The target is a bacterial nucleotidyltransferase, or possibly one domain of it. The site addressed by the nanobody binder brings together the target's N-terminal loop and helix with a strand and short helical segments near its C-terminus. All structures and outcomes here are computed predictions, with no measurements behind them.

Target sequence: MNMPYGLLERDLEHILAAVKSLPEISQLVLFGSRAKGNFKTGSDVDLAIKGAEVNYETALKLAEILNEEKPLPYFFDVVHYEGVTEPRLIEHIDRVGVVLYSKDALRK

Starting nanobody: QLQLVESGGGLVQAGGSMRLSCAASGSYVGGLMGWHRQAPGKQRELVAAIIFILPDYDDSVKGRFTISRDNTKNTVYLQMNSLKVEDTAVYYCARGDPQSNEYDYWGQGTQVTVSS

Predicted starting complex, target first:
Amino acid sequence: MNMPYGLLERDLEHILAAVKSLPEISQLVLFGSRAKGNFKTGSDVDLAIKGAEVNYETALKLAEILNEEKPLPYFFDVVHYEGVTEPRLIEHIDRVGVVLYSKDALRK
Amino acid sequence: QLQLVESGGGLVQAGGSMRLSCAASGSYVGGLMGWHRQAPGKQRELVAAIIFILPDYDDSVKGRFTISRDNTKNTVYLQMNSLKVEDTAVYYCARGDPQSNEYDYWGQGTQVTVSS
Repeated sequence: MNMPYGLLERDLEHILAAVKSLPEISQLVLFGSRAKGNFKTGSDVDLAIKGAEVNYETALKLAEILNEEKPLPYFFDVVHYEGVTEPRLIEHIDRVGVVLYSKDALRK
Repeated sequence: QLQLVESGGGLVQAGGSMRLSCAASGSYVGGLMGWHRQAPGKQRELVAAIIFILPDYDDSVKGRFTISRDNTKNTVYLQMNSLKVEDTAVYYCARGDPQSNEYDYWGQGTQVTVSS
């Protein structure tokens, strides 16, 4: 139950269920203040999604599920990693990102 | 920088159980952690992996082995039940990058020997 990044284990269960409902998502990455460990009460949950079939609509749909359908007390900001063009954001996600989900952890 | 130290190996009879531990020193390892094994004359193989709370297993150990993580102790475990002689190997804990699936930090290994 005691999970890092200001999330509970049950929160992550809901997040993972939402991600798995969108099978094109191959990875989910937490970034931003929660990943850095300097978040405040009320900080957004910043998520990046990866996958060959992932697009902008995928990110919008996941954000809708997390913010409006799941019983979660956070605001989720979801970006499509492969569509990010801002170099500083790419570097931030790559440097501090914490992978919360990968579709095939045993694949090499 | 990051150090991984395995413990818990030893000699066990077939059908028995054993729990391996992998203590990570320094900062929390939030990436992919895996247990690999290498039997004499064979290639090293990944048998269990965990990302955060989500485990995955090779078919050869599924249902018998359980990987888990205790974040308060910065430690990853491998519970091995119903052990078979073919499970005999040196077991390594490793940290990987789930984006590349490459393992870049390795422990020294712990021997597990399953006798008939």

Numbering is sequential along each chain, and residues belong to the binder unless marked as the target's. Each design is compared with its parent, the best design up to that point.

The first design, Ser100→Thr/Asn101→Val, alters CDR3, where Ser100 has no stable contact and Asn101 lies against target Arg107. In short, better binding is predicted, and both substitutions are kept. Thr100 remains free, Val101 meets target Val99, and Pro98 loses a backbone hydrogen bond to target Gln27. The hydrophobic valine pairing may help, although neither substitution is tested alone.

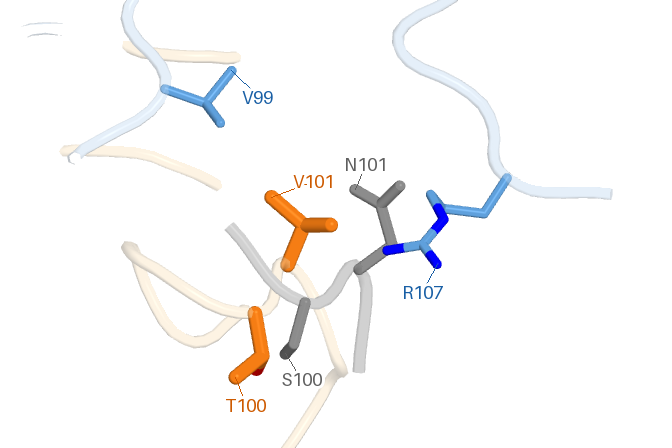
Ser100→Thr/Asn101→Val, with the old binder overlaid on the new pose, old side chains gray, new ones orange, and target Val99 and Arg107 blue. Dashes in these pictures mark polar contacts in a single prediction; the text counts only contacts that most of the models share.

In Tyr28→Arg/Asp56→Asn/Asp58→Glu, the original Tyr28 grazes target Pro4, Asp56 rests on target Leu106 near the like-charged target Asp104, and Asp58 brushes the same leucine. Predicted affinity appears far lower than the parent's. No reliable pose emerges, so the cause cannot be located.

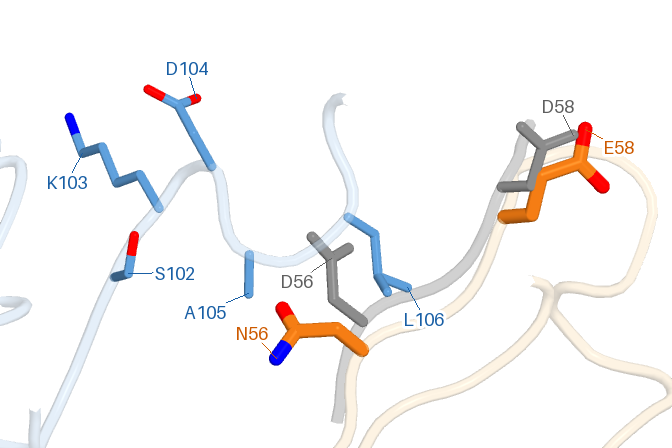
Asp56→Asn/Asp58→Glu beside target Asp104 and Leu106.

Asp56→Lys reverses the charge of the residue lying near target Asp104 and Leu106. It is a large loss for modelled binding and leaves the pose uncertain. Charge complementarity would suggest the opposite, so the nearby acid seems a poor guide to this position.

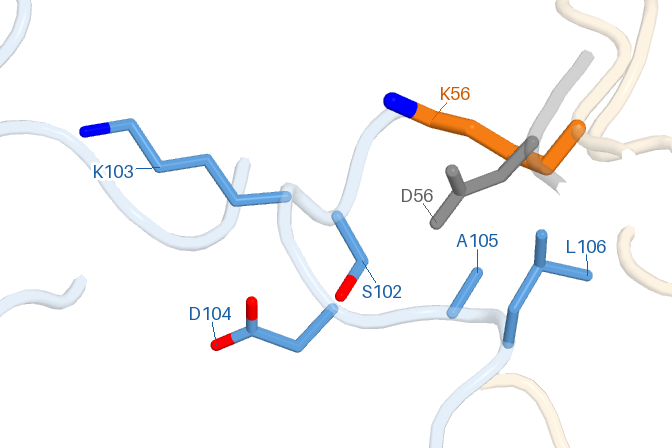
Asp56→Lys beside target Lys103, Asp104 and Leu106.

Ile53→Gln/Asp58→Met/Gln99→Met replaces an isoleucine seated on target Glu9, Leu12, Glu13 and Leu16, an aspartate grazing target Leu106, and a glutamine hydrogen-bonded to the backbone of target Arg95. Predicted affinity is severely compromised, and no dependable complex forms. Losing hydrophobic cover on the helix, or the backbone bond, could be responsible.

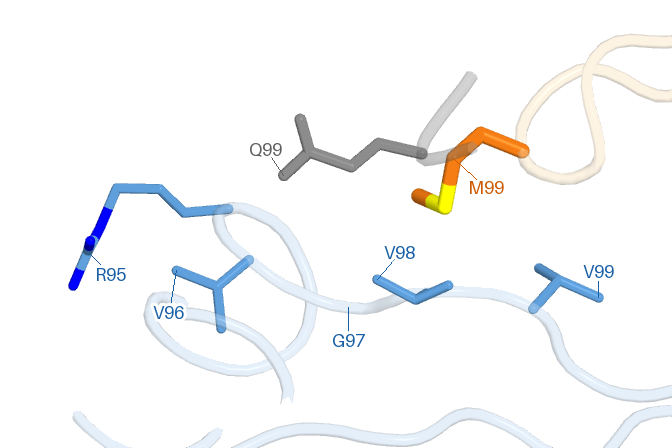
Gln99→Met beside the target segment from Arg95 to Val99.

Tyr28→Arg/Ala49→Gly changes residues that only skim target Pro4 and Leu106, respectively. In brief, much worse binding is expected. The pose is unresolved, and such light contacts do not explain why.

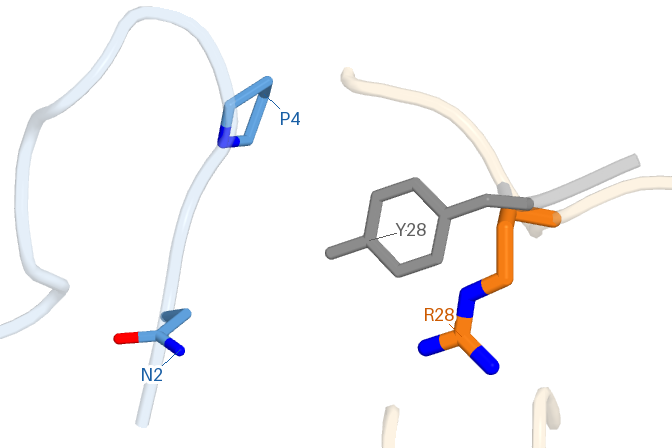
Tyr28→Arg, overlaid on the parent's pose, near target Asn2 and Pro4.

In Tyr28→Phe/Ile51→Leu/Gln99→Asn, the old tyrosine grazes target Pro4, the isoleucine contacts target Leu100, Ser102 and Ala105, and the glutamine bonds to the backbone of target Arg95. Computed affinity appears higher, and this design becomes the parent. Phe28 has no steady partner, Leu51 meets target Leu100, Tyr101 and Leu106, and Asn99 hydrogen-bonds to the backbone of target Gly97 and Val99. Val101 also reaches target Leu106. Better hydrophobic fit and a shorter amide may both contribute.

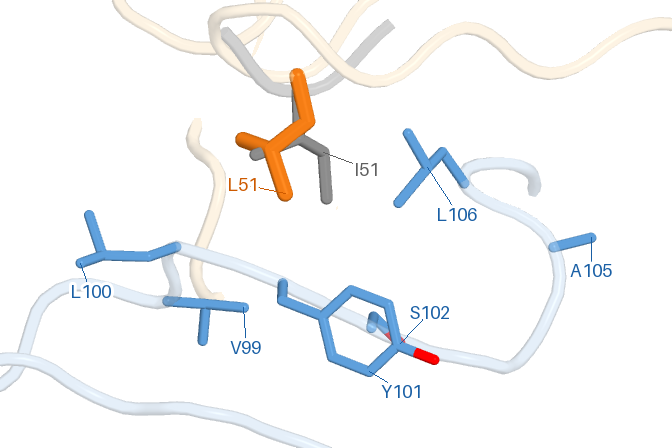
Ile51→Leu among target Leu100, Tyr101, Ala105 and Leu106.

Leu32→Val/Leu51→Ser/Phe52→Ile alters Leu32, which skims target Leu106, the newly seated Leu51, and Phe52, which lies among target Met3, Tyr5, Leu12 and Leu100. The combination is a large predicted loss, with no trustworthy pose. Smaller side chains at 51 and 52 plausibly leave the hydrophobic center underfilled.

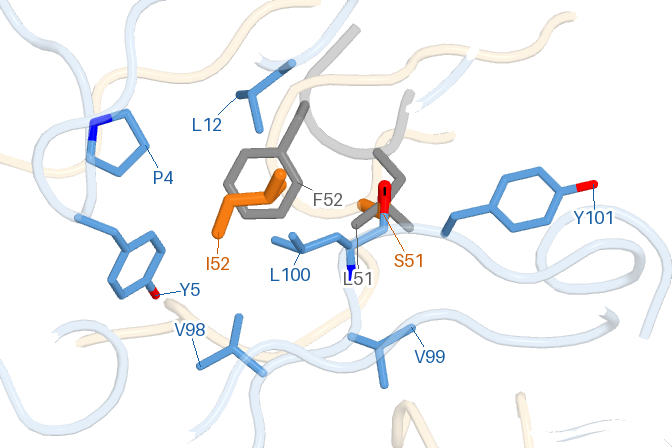
Leu51→Ser/Phe52→Ile facing target Tyr5, Leu12, Leu100 and Tyr101.

Leu54→Ile/Asp56→Gly/Asp58→Asn changes a leucine resting on target Tyr101 and two aspartates now salt-bridged to target Arg107. Asp56 also touches target Leu106 and bonds to its backbone. Modelled affinity is badly compromised, and the binder cannot be placed reliably. Removing the salt bridges may matter, as may altering the shape of CDR2.

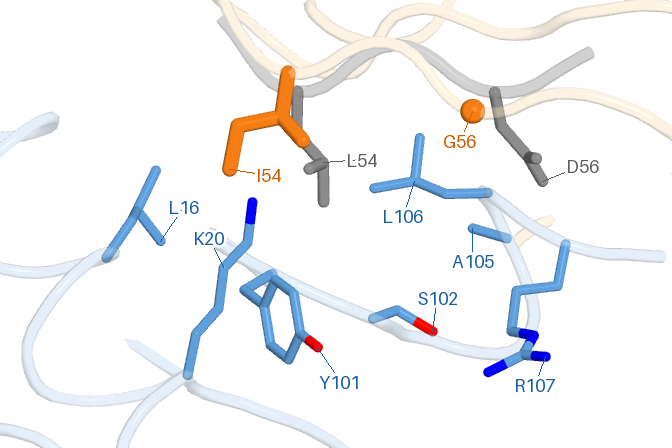
Leu54→Ile/Asp56→Gly near target Tyr101, Leu106 and Arg107.

Val29→Ser affects a CDR1 residue with no stable target contact. Put briefly, the prediction is worse binding. Ser29 is equally unengaged, while Val101 loses contact with target Arg107, suggesting an indirect effect.

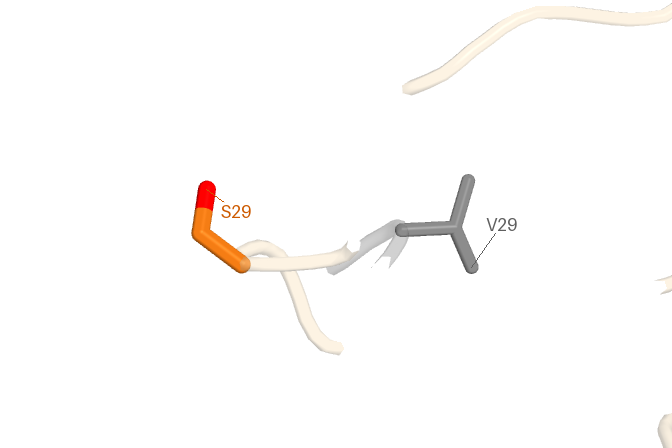
Val29→Ser, with the old binder overlaid on the new pose and no target residue close enough to draw.

Ala49→Leu/Tyr103→Phe replaces two residues at the fringe of target Leu106. Predicted affinity seems about the same, and the parent is retained. Leu49 settles against that leucine, Phe103 has no steady contact, and Asn99 gains packing with target Val99, while Val101 leaves target Leu106 and Arg107. These gains and losses may cancel.

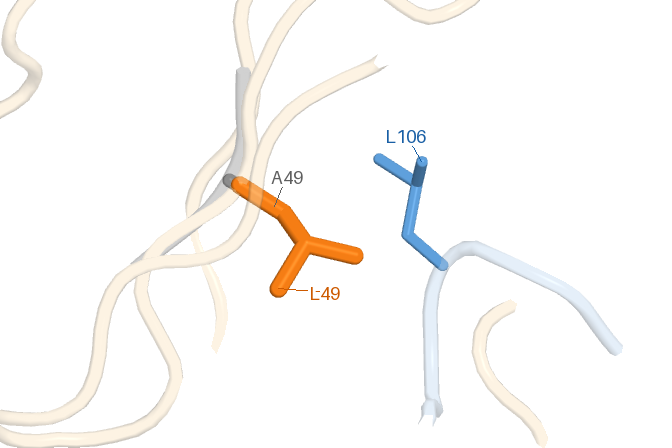
Ala49→Leu beside target Leu106.

Leu51→Ile/Ile53→Tyr changes the leucine on target Leu100, Tyr101 and Leu106 and the isoleucine on the target's N-terminal helix. The pair is a major loss for computed binding. The pose shifts, with Ile51 on target Val99, Ser102 and Ala105, and Tyr53 on target Met3, Pro4 and Leu12. The ring may be too bulky for the helical seat, and new backbone hydrogen bonds from Pro98 and Asn99 to target Gln27 evidently do not compensate.

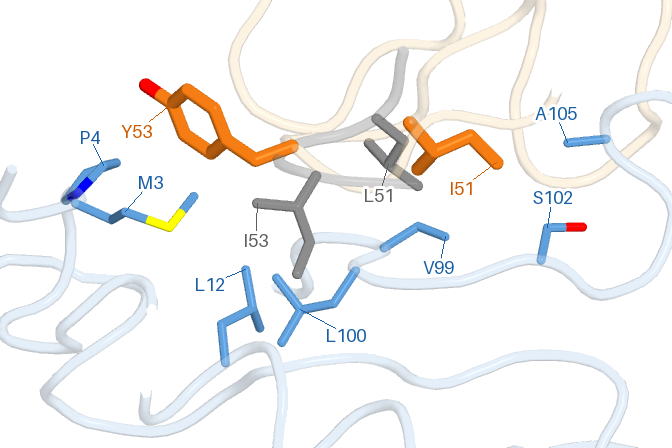
Leu51→Ile/Ile53→Tyr with target Met3, Pro4, Leu12, Val99 and Ala105.

In Leu32→Trp/Asp58→Val/Pro98→Ala, the old aspartate pairs with target Arg107, while the leucine and proline brush target Leu106 and Val99, respectively. Expected affinity is severely compromised, without a credible pose. Added bulk, lost charge pairing and a looser CDR3 are all possible causes.

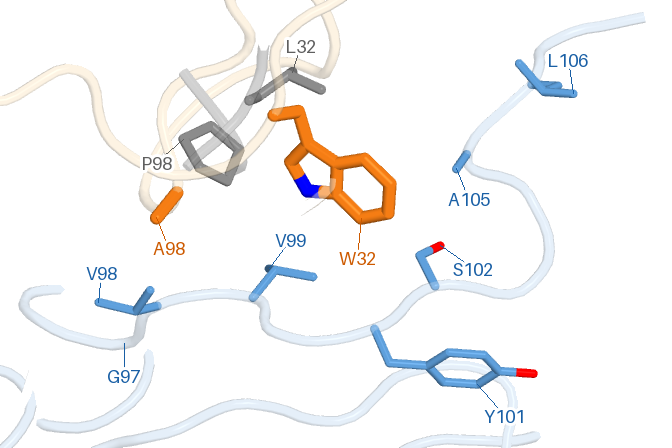
Leu32→Trp/Pro98→Ala near target Val99, Ala105 and Leu106.

Gly96→Ser adds a side chain at a CDR3 position with no steady target contact. In short, binding is predicted to improve, and the substitution is carried forward. Ser96 itself stays unengaged, but Val29, Leu32 and Leu54 gain contacts with target Tyr5, Ala105 and Lys20, respectively, as Val101 releases target Leu106 and Arg107. Serine allows fewer backbone conformations than glycine and may steady the loop, reseating its neighbors.

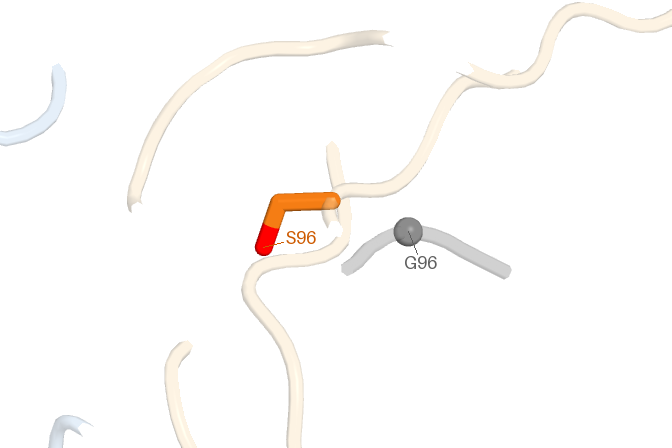
Gly96→Ser, with no target residue close enough to draw.

Val29→Ser recurs in this new parent, where the valine contacts target Pro4 and Tyr5. Modelled affinity appears essentially the same, and valine stays. Ser29 still touches target Pro4 and makes a backbone hydrogen bond with target Tyr5, perhaps offsetting lost packing. The same substitution can therefore fare differently in different parents.

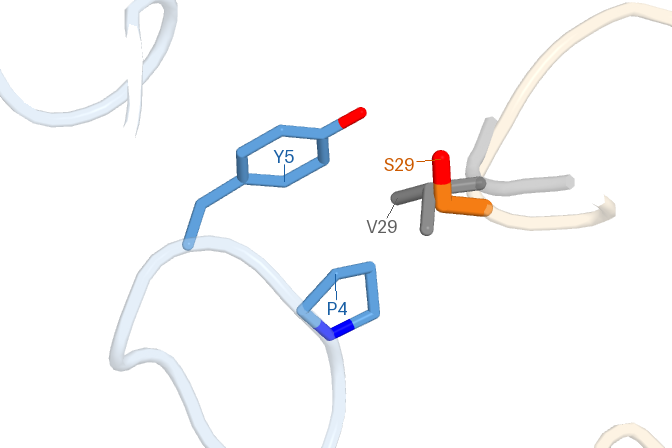
Val29→Ser beside target Pro4 and Tyr5.

Val101→Tyr enlarges the binder residue resting on target Val99. It is a large loss for predicted binding. The tyrosine keeps that contact and adds target Ser102, and Asn99 gains a bond to the backbone of target Gly97, but Val29 and Leu32 part from target Tyr5 and Ala105. Accommodating the ring may displace CDR1.

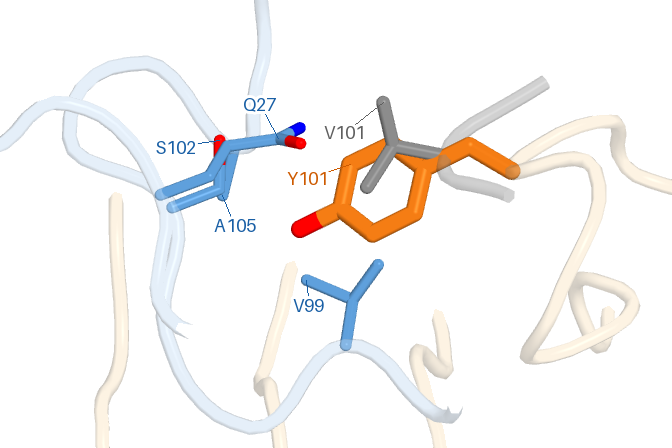
Val101→Tyr near target Gln27, Val99 and Ser102.

Asp56→Phe replaces the acid lying against target Leu106 with an aromatic ring. Computed affinity is heavily compromised. Phe56 touches the same leucine, while Val29 loses target Pro4. These small changes explain little, but every replacement tried at 56 accompanies a steep decline, suggesting a need for aspartate's charge or shape.

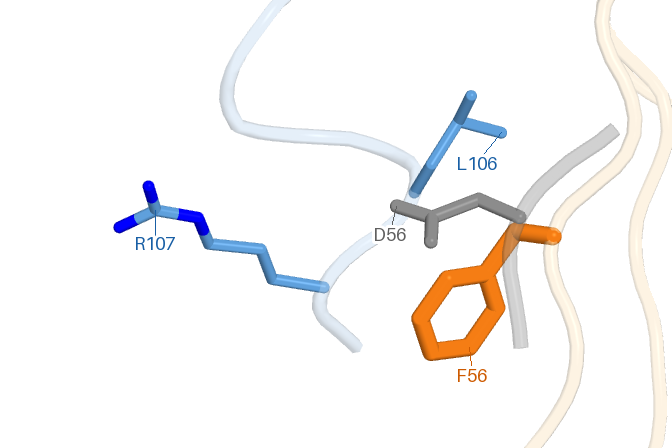
Asp56→Phe beside target Leu106 and Arg107.

Gly30→Arg places a long, charged side chain where glycine just reaches target Tyr5. In brief, far worse binding is predicted. Arg30 lies on target Pro4, but Val29 loses target Pro4 and Tyr5, and Leu32 loses target Ala105. Arginine probably disturbs the close approach of CDR1.

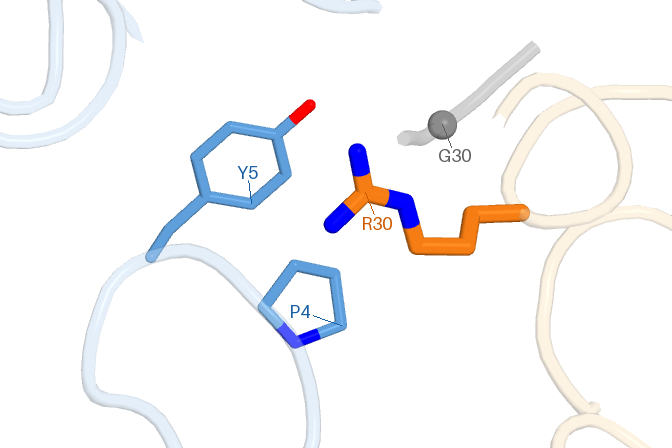
Gly30→Arg beside target Pro4 and Tyr5.

Phe52→Leu/Asn99→Pro replaces a ring surrounded by target Met3, Pro4, Tyr5, Leu12, Val98 and Leu100, and an amide now bonded to the backbone of target Asp94 and Arg95. Predicted affinity appears far below the parent's. Leu52 retains only target Leu100, Pro99 rests on target Gly97, and Pro98 loses its backbone bond with target Val99. An underfilled pocket and lost hydrogen bonds could each contribute.

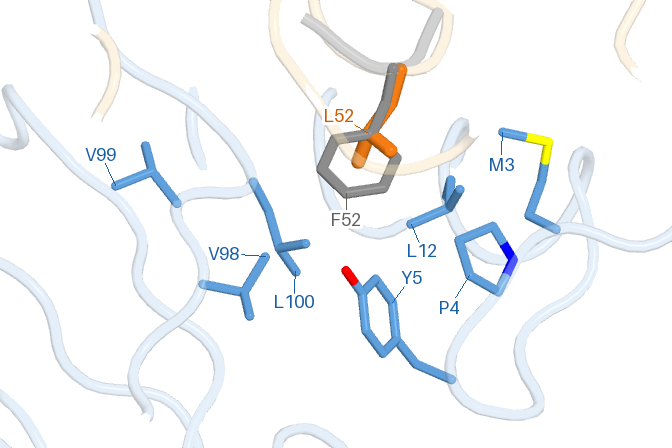
Phe52→Leu among target Met3, Pro4, Tyr5, Leu12 and Leu100.

Asn99→Leu exchanges the amide bonded to target Asp94 and Arg95 for a hydrocarbon of similar size. Modelled affinity is severely compromised, and no reliable pose results. Leucine's side chain cannot hydrogen-bond, which suggests that polarity matters here.

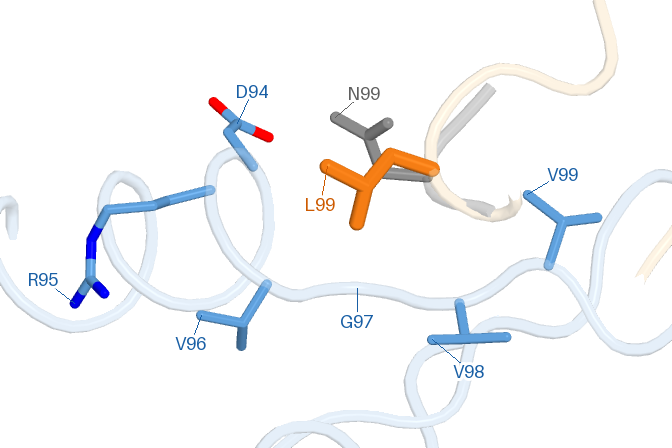
Asn99→Leu beside the target segment from Asp94 to Val99.

The best design overall carries Tyr28→Phe/Ile51→Leu/Gly96→Ser/Gln99→Asn/Ser100→Thr/Asn101→Val. It has a confidently modelled interface and is predicted to bind far better than the starting nanobody.

Final sequence: QLQLVESGGGLVQAGGSMRLSCAASGSFVGGLMGWHRQAPGKQRELVAAILFILPDYDDSVKGRFTISRDNTKNTVYLQMNSLKVEDTAVYYCARSDPNTVEYDYWGQGTQVTVSS

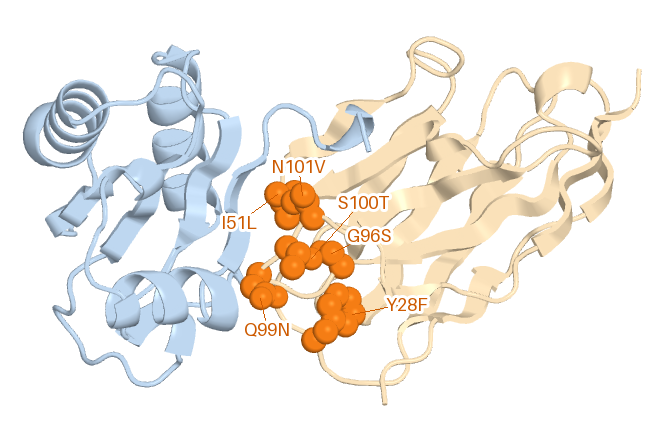
The final complex, with the target pale blue, the binder pale orange and the substituted side chains as orange spheres.

Against this target, the predictions favor a hydrophobic CDR2, with leucine at 51 on the target strand, phenylalanine at 52 between that strand and the N-terminal loop, isoleucine at 53 on the helix, and leucine at 54 against target Lys20 and Tyr101. Aspartate is preferred at 56, beside target Leu106. In CDR3 they favor serine at 96, proline at 98 pairing with the backbone of target Val99, an amide at 99 for the target's backbone, and a compact valine at 101. They disfavor bulky side chains at 30 and 101, lysine or phenylalanine at 56, and a nonpolar residue at 99. On the weaker evidence of combined substitutions, they also argue against making positions 51 to 53 smaller or more polar.